Redesigning a minibinder against a Lysinibacillus DUF3658 protein

The target is a DUF3658 domain-containing protein from Lysinibacillus.

Target sequence: MIWTCQNAHEQIGLRLVLGMLEQKTNAIYVLDTFQLFHELYTLPQLAEDHYPRSTGEVSTEDLLYFYEHFQGRPLKEALRHSLCKEGLNLLMDDYNCIHTWKYHELWGNNNEDREDDLIIACAKRLQEEQEETHYQVAARLIGEVLGHMEELREVEWIDYRLRQLIQQGIFTYEGELKGILHYKVKLADATNYNPS

Starting binder sequence: MSAATLFYVYYYALESVSRILSKKDSLTEREFRRFMRHASLVLYYLERGGFSDEFYEEIMRELRFLYSYFKEKYERS

Modelled complex:
């Protein structure tokens, strides 16, 4: 049983352990404390805590609760093989543990702009639901995006991507780009687009 | 980012999830847990955002309504 969380250090550690166990054949269970926090807590329990950034931020009481209520399956063979290969590559290559993890999470199956299409689709949906096309507070759009995601992303990541889409001219904005309650966005249309 | 700011983000996220799930006749366990996760985030930041007692009670009334509504849909499955 391997305890982990959604950060580069623990994800690199998971891959290294699986690389060292490559030909050892017992079923492996991975307990991701970030994901378990999302899956197991009810309203009253979650009112007390932030999501953990590392396993060390999880209390002993919460770890026991997660262990008692863990209903996950063994790591699938295809995923185990993939993580094992990443771990072996890290041992052989030395130079890019964080790049390998970021590539898997951000660039491998998913690139940096993966959420951009979802952000645009959510903006279209919000604008279509209005009788008049208005600027929407960035927080409203970010919340809509998070509501359509199966796996939670940090709010700051969606804010970062939205600001990049503004810079690219895909969105126009009003207000101050200092906080997500301080600026509003709207999809640019053909009449608002200016390549010069 | 402030707790009040995060409250609004997760409140908007809950609105989105609720709209998606309200279109279904019944909910799977996974779908009901998705609602519960978002509602819990709203409650967490509601309690930390420094809001007035009147606002707190308004949001709690909405959360209780949504909980009853989606629990009924889940129990149909």
């Amino acid at each position: 049983m391997i305890w982990t969380c959604q950060n580069a250090h623990e994800q690199i550690g998971l891959r290294l352990v699986l690389g060292m166990l490559e030909q050892k054949t017992n079923a492996i269970y991975v307990l991701d404390t970030f994901q378990l926090f999302h899956e197991l807590y009810t309203l009253p329990q979650l009112a007390e805590d932030h999501y953990p950034r590392s396993t060390g931020e999880v209390s002993t009481e919460d770890l026991l609760y997660f262990y008692e209520h863990f209903q996950g399956r063994p790591l699938k063979e295809a995923l185990r093989h993939s993580l094992c290969k990443e771990g072996l590559n890290l041992l052989m290559d030395d130079y890019n543990c964080i790049h390998t993890w970021k590539y898997h999470e951000l660039w491998g199956n998913n690139n940096e702009d993966r959420e951009d299409d979802l952000i645009i689709a959510c903006a279209k949906r919000l604008q279509e639901e209005q009788e008049e096309t208005h600027y929407q507070v960035a927080a409203r759009l970010i919340g809509e995006v998070l509501g359509h995601m199966e796996e939670l992303r940090e709010v700051e990541w969606i804010d970062y991507r939205l600001r990049q889409l503004i810079q690219q001219g895909i969105f126009t904005y009003e207000g101050e780009l200092k906080g997500i309650l301080h600026y509003k966005v709207k999809l640019a249309d053909a009449t608002n687009y200016n390549p010069s | 980012m402030s707790a009040a700011t995060l409250f609004y983000v997760y409140y908007y996220a809950l609105e989105s999830v609720s709209r998606i799930l309200s279109k279904k006749d019944s909910l799977t366990e996974r779908e009901f847990r998705r609602f519960m996760r978002h509602a819990s985030l709203v409650l967490y930041y509601l309690e930390r955002g420094g809001f007035s007692d009147e606002f707190y009670e308004e949001i709690m009334r909405e959360l209780r309504f949504l909980y009853s509504y989606f629990k009924e849909k889940y129990e149909r499955s």

All structures and effects on binding described here are predicted by computer, not measured.

1. The first step combines A13L, in the binder's first helix, with R34H, in its second. The variant underperforms the starting design in silico by a wide margin. Originally, A13 lies against target G143 and L146, while R34 forms a salt bridge with target E150 and a hydrogen bond to the backbone of G147. The variant cannot be placed reliably, so any explanation rests on those old contacts. Leucine may be too large where the helices approach closely, and histidine lacks arginine's reach and dependable charge. Either could be responsible, and neither is kept.

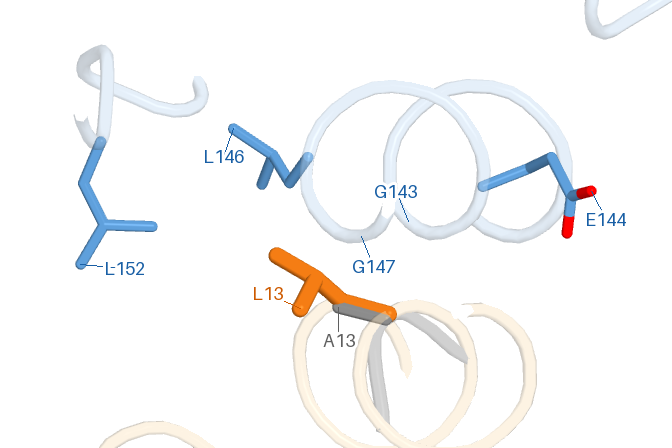
A13L near target G143, L146 and G147, with the variant laid onto the earlier pose, the old side chain in gray, the new in orange and target residues in blue. The close-ups each come from a single predicted structure, whose polar contacts are dashed; the text counts only contacts that most of the models share.

2. M1I changes the loop residue at the binder's N-terminus. It greatly underperforms the current lead, still the starting design, in silico. M1 rests on target V155, E156 and I180, whereas the variant has no dependable binding geometry. Both side chains are hydrophobic, which suggests that shape matters: flexible, unbranched methionine may follow a surface that β-branched isoleucine cannot. Methionine stays.

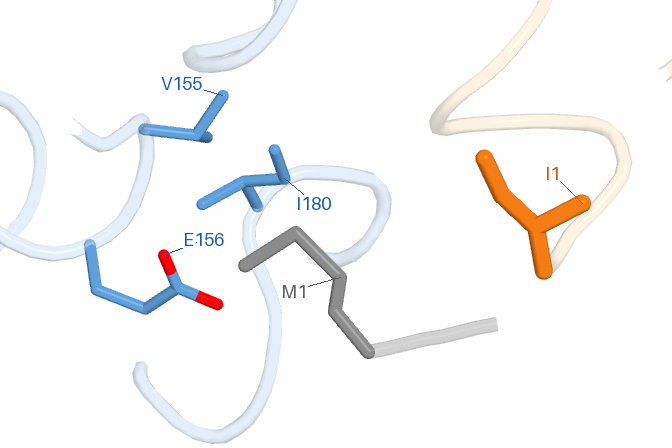
M1I beside target V155, E156 and I180, with the variant superimposed on the earlier pose.

3. A13E and E15Y in the first helix accompany Y44L in the second. Together they underperform heavily in silico and are discarded. In the current lead, A13 meets target G143 and L146, E15 pairs with target R140, and Y44 leans on target E48. The variant's placement is too uncertain to give new contacts. It may suffer from a carboxylate forced into a tight nonpolar site, from losing the salt bridge, or from losing the ring at position 44.

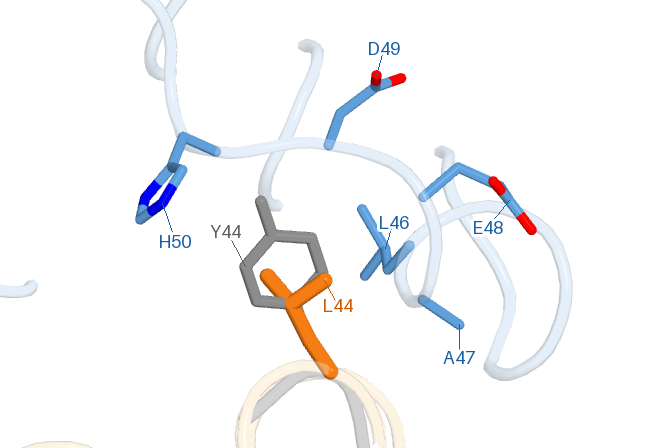
Y44L near target L46, A47 and E48, with the variant overlaid on the earlier pose.

4. V9I adds one methylene group to a side chain in the first helix. In silico it underperforms the current lead, so valine is retained. V9 fits among target A139, V155 and I180, and no trustworthy pose emerges with isoleucine. Since the mutation preserves both hydrophobicity and branching, a likely reading is that valine already fills the available space.

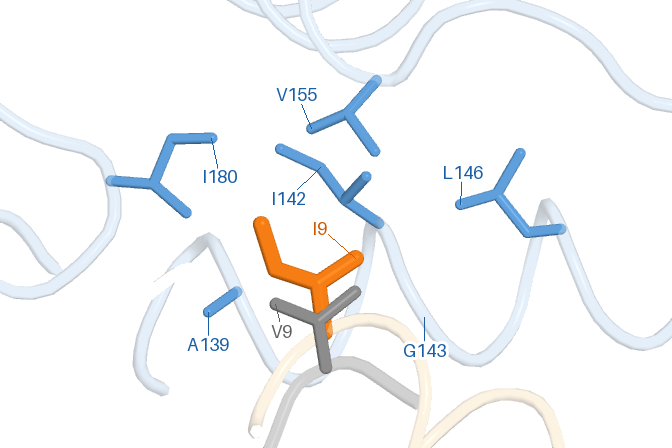
V9I among target A139, I142, V155 and I180.

5. L43Y, in the binder's second helix, strongly outperforms the starting design in silico and becomes the current lead. The leucine has no consistent partner, but the tyrosine reaches target T42 and Q45. The binder also shifts, bringing its R37 against target L152 and its S40 against target H38, with a hydrogen bond to that residue's backbone. A longer aromatic side chain with a polar tip plausibly suits this partly polar surface. The gain belongs to this one mutation, though some may come indirectly through the repositioning.

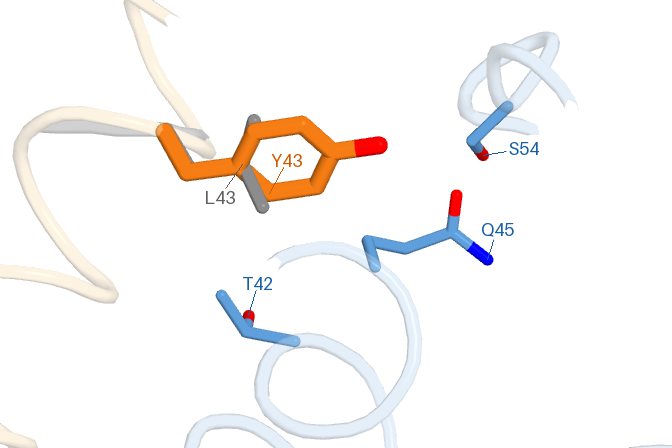
L43Y with target T42, Q45 and S54, the old binder laid onto the new pose.

6. This step pairs L6Y in the first helix with E47Q in the second. The pair outperforms the current lead in silico, and both are carried forward. Y6 keeps the leucine's contact with target V155 and extends to E156, where it adds a hydrogen bond. E47 only grazes the target stretch from R53 to G56, while Q47 hydrogen-bonds to S54 and lies against G56. As the pose adjusts, binder M36 leaves target L46, binder R64 leaves target E48, and binder S40 loses its backbone hydrogen bond. The new interactions appear to outweigh these losses, but the credit cannot be divided between the mutations.

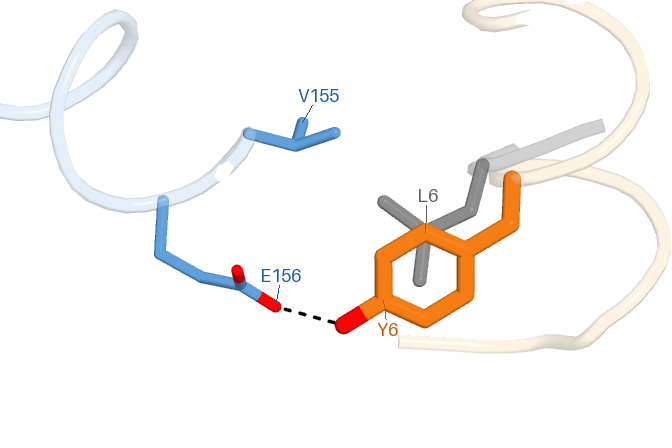
L6Y next to target V155 and E156.

7. M1I is now tried with R37H and S40V, both in the second helix. The combination underperforms sharply in silico and is dropped. I1 retains only a faint touch on target E156. R37 had met target L152 and hydrogen-bonded to the E150 backbone, whereas H37 merely brushes target F34. Position 40 moves from target H38 and T42 to Y51. In the shifted pose, binder S16 gains contact with target G147 but loses its hydrogen bond to E144, and binder Y8 parts from target L181. Step 2 suggests that M1I could suffice for the decline, leaving the cost of the other two uncertain.

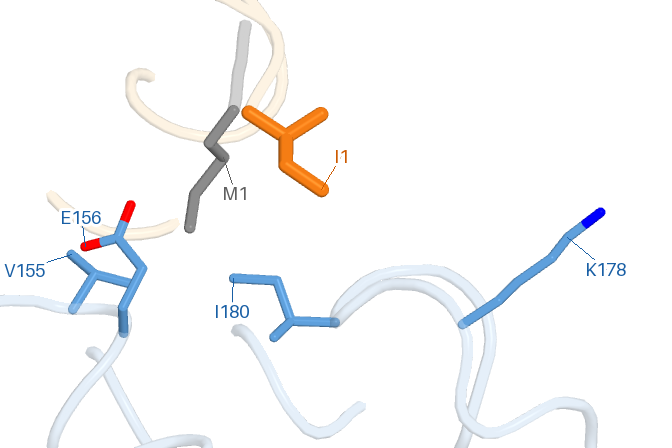
M1I with target V155, E156, K178 and I180.

8. Q47M in the second helix and Y67Q in the third perform about as well as the current lead in silico, and are not adopted. Q47 had engaged target S54 and G56, and Y67 had covered target L43, L46 and A47. The pose moves, and neither replacement finds a steady partner. The lost contacts do not explain the even result, but they may contribute less than their appearance suggests.

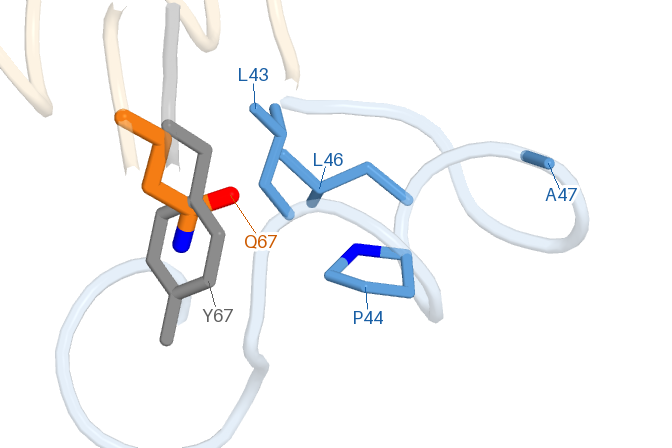
Y67Q near target L43, P44, L46 and A47.

9. F32W enlarges an aromatic side chain in the second helix. The result is roughly a tie in silico, and the current lead stands. Phenylalanine makes no lasting contact with the target, and tryptophan only skims target L43 in a shifted pose. The position probably lies too far toward the edge of the interface for a larger ring to bury useful surface.

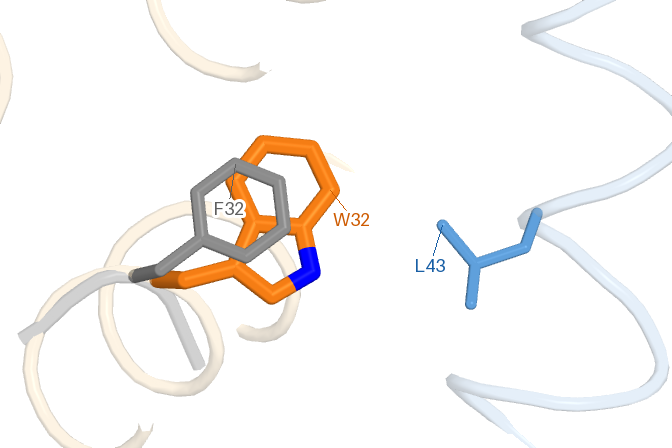
F32W beside target L43.

10. Y10A and S16R both alter the first helix. This variant underperforms by a large margin in silico and is set aside. Alanine gives up the tyrosine's contacts with target L146 and V155. S16 had hydrogen-bonded to target E144 and H148. R16 instead forms salt bridges with target E129 and E144, but also approaches the positive charges of target R125 and R140. The pose shifts, and binder R19 loses its own bridge to E144. The new arginine may therefore displace an existing interaction while adding repulsion, although removing the aromatic ring could be just as important.

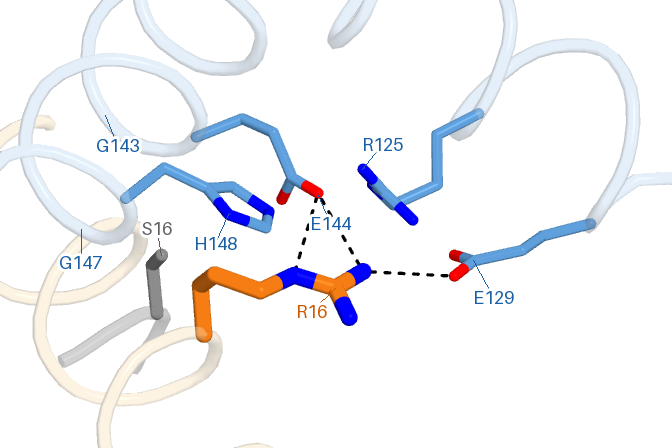
S16R among target R125, E129, E144 and H148.

11. A13E in the first helix is combined with Y43F and Q47V in the second. In silico the three greatly underperform the current lead, and none is retained. E13 still lies against target G143 and L146, whose side chains cannot compensate its charge. With the binder repositioned, F43 meets target F66, replacing the tyrosine's light contacts around T42 and Q45, and V47 loses the glutamine's hydrogen bond to target S54. Binder R48 gains a salt bridge to target D62, while binder R37 loses its bond to the target E150 backbone. Burying glutamate is a plausible cost, consistent with step 3, but neither step isolates it.

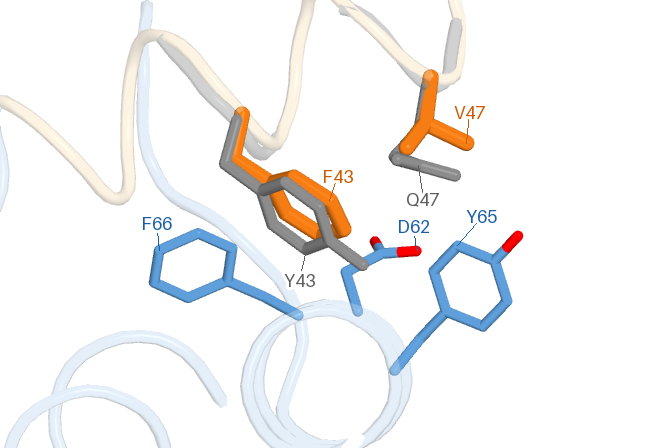
Y43F and Q47V with target D62, Y65 and F66, the old binder superimposed on the new pose.

12. I20Q in the first helix comes with H38N and S40T in the second. The variant outperforms the current lead in silico and takes its place. Where I20 simply rested on target H148, Q20 keeps that contact and hydrogen-bonds to both H148 and the G147 backbone. N38 gives up the histidine's marginal contact with target L146 and G147, and T40 trades the serine's contacts with target H38 and T42 for a light touch on E39 and L43. The pose shifts, and binder R37 adds a hydrogen bond to the backbone of target M149. Matching an amide to these polar groups is an appealing explanation, though Q20 is never tested alone.

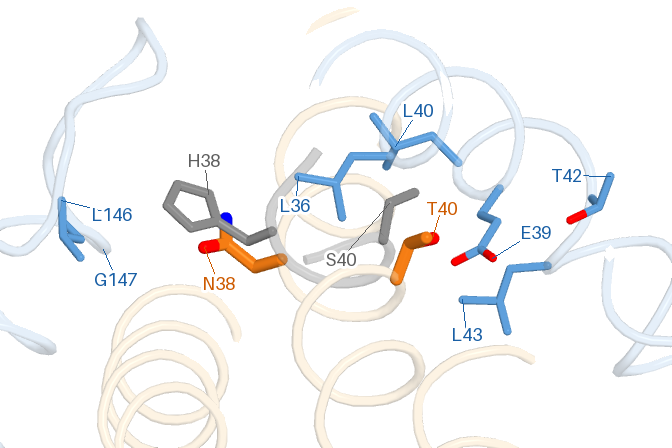
S40T and H38N near target E39, T42, L43, L146 and G147.

13. Y10I, Y12Q and Q20T all fall in the first helix. They underperform severely in silico, leaving the current lead unchanged. Y10 had spanned target L146 and V155, but I10 hardly reaches L146. Q12 stays against target R140 and G143 while losing A139. T20 makes neither of the glutamine's hydrogen bonds and only grazes target H148. The binder adopts a different pose, perhaps because smaller side chains remove several supports along the same helix at once.

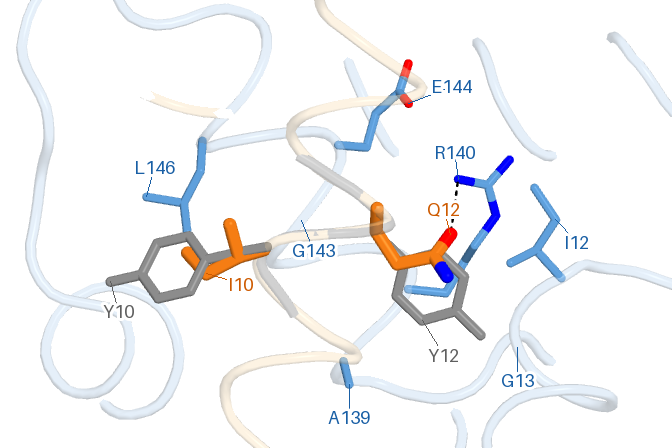
Y12Q and Y10I with target A139, R140, G143 and L146, the old binder overlaid on the new pose.

14. V9Y in the first helix is paired with R33Y in the second. The design substantially underperforms in silico and is not kept. Y9 remains on target V155 and I180 but exchanges A139 for I142. Nearby, binder M1 loses target V155 and binder T5 loses target I180, as though the ring were wedging the N-terminal end away. Position 33 has no stable target contact before or after. Crowding at position 9 would agree with step 4, although an indirect effect of R33Y cannot be excluded.

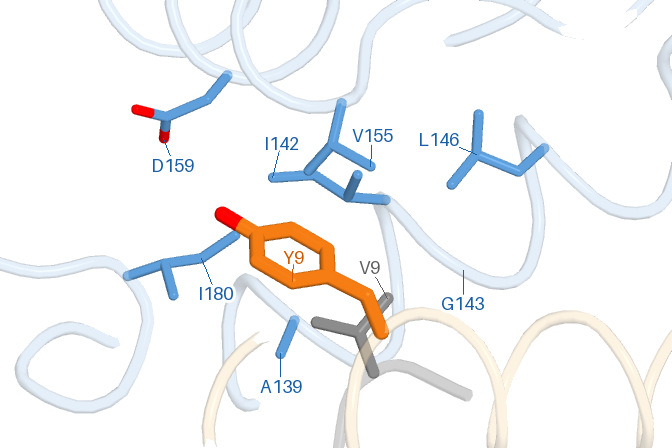
V9Y surrounded by target A139, I142, V155 and I180.

15. R33L in the second helix and Y67M in the third come out about level with the current lead in silico, and are not carried forward. Neither residue at position 33 engages the target consistently. Y67 had rested on target P44 and A47, while M67 just brushes target L16 in a different pose. The contacts do not show why this rearrangement costs so little, but, as in step 8, the tyrosine seems replaceable.

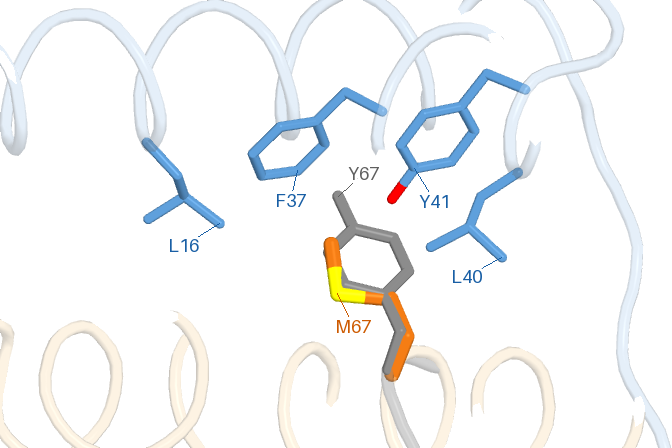
Y67M near target L16, F37, L40 and Y41, with the old binder laid onto the new pose.

The best design overall is the one from step 12, carrying L6Y, I20Q, H38N, S40T, L43Y and E47Q. It far outperforms the starting design in silico, and its interface is predicted with confidence.

Final binder sequence: MSAATYFYVYYYALESVSRQLSKKDSLTEREFRRFMRNATLVYYYLQRGGFSDEFYEEIMRELRFLYSYFKEKYERS

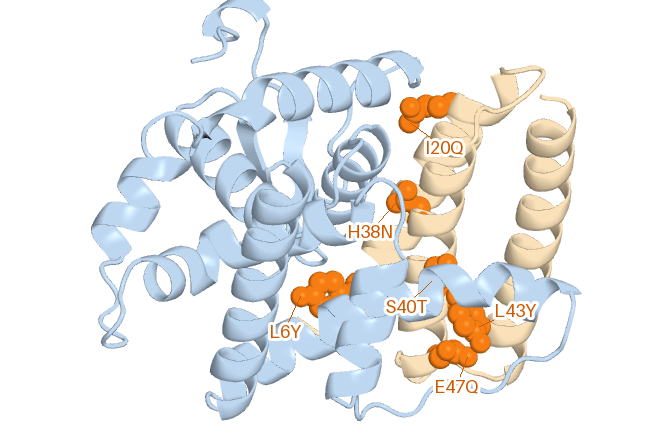
The final complex, with the target in pale blue, the binder in pale orange and side chains that differ from the start as orange spheres.

The predictions favor a binder whose first helix carries most of the interface. At its N-terminal end, flexible M1 and compact V9 fit the hydrophobic patch around target V155 and I180, while binder T5 and Y8 cover target L181. Tyrosines at binder positions 6, 10 and 12 supply broad contact, with Y6 also hydrogen-bonding to target E156. Small A13 suits the close approach to target G143. Farther along, the preference turns polar: binder S16 and Q20 make hydrogen bonds around target E144, G147 and H148, and binder R19 pairs with target E129 and E144.

On the second helix, the predictions favor arginines at positions 30, 34 and 37, which reach the charge of target E150 and the nearby backbone. They also favor tyrosine over leucine at position 43, the only gain traced to a single mutation, although its partner changes with the pose and is finally target L46. Binder positions 32, 47 and 67 appear more tolerant, as does leucine at 33.

The clearest things to avoid are isoleucine at binder position 1 and extra bulk at position 9. Evidence from combined mutations also argues against large or charged residues at 13, arginine at 16, and shorter side chains at 10, 12, 20, 34 and 37.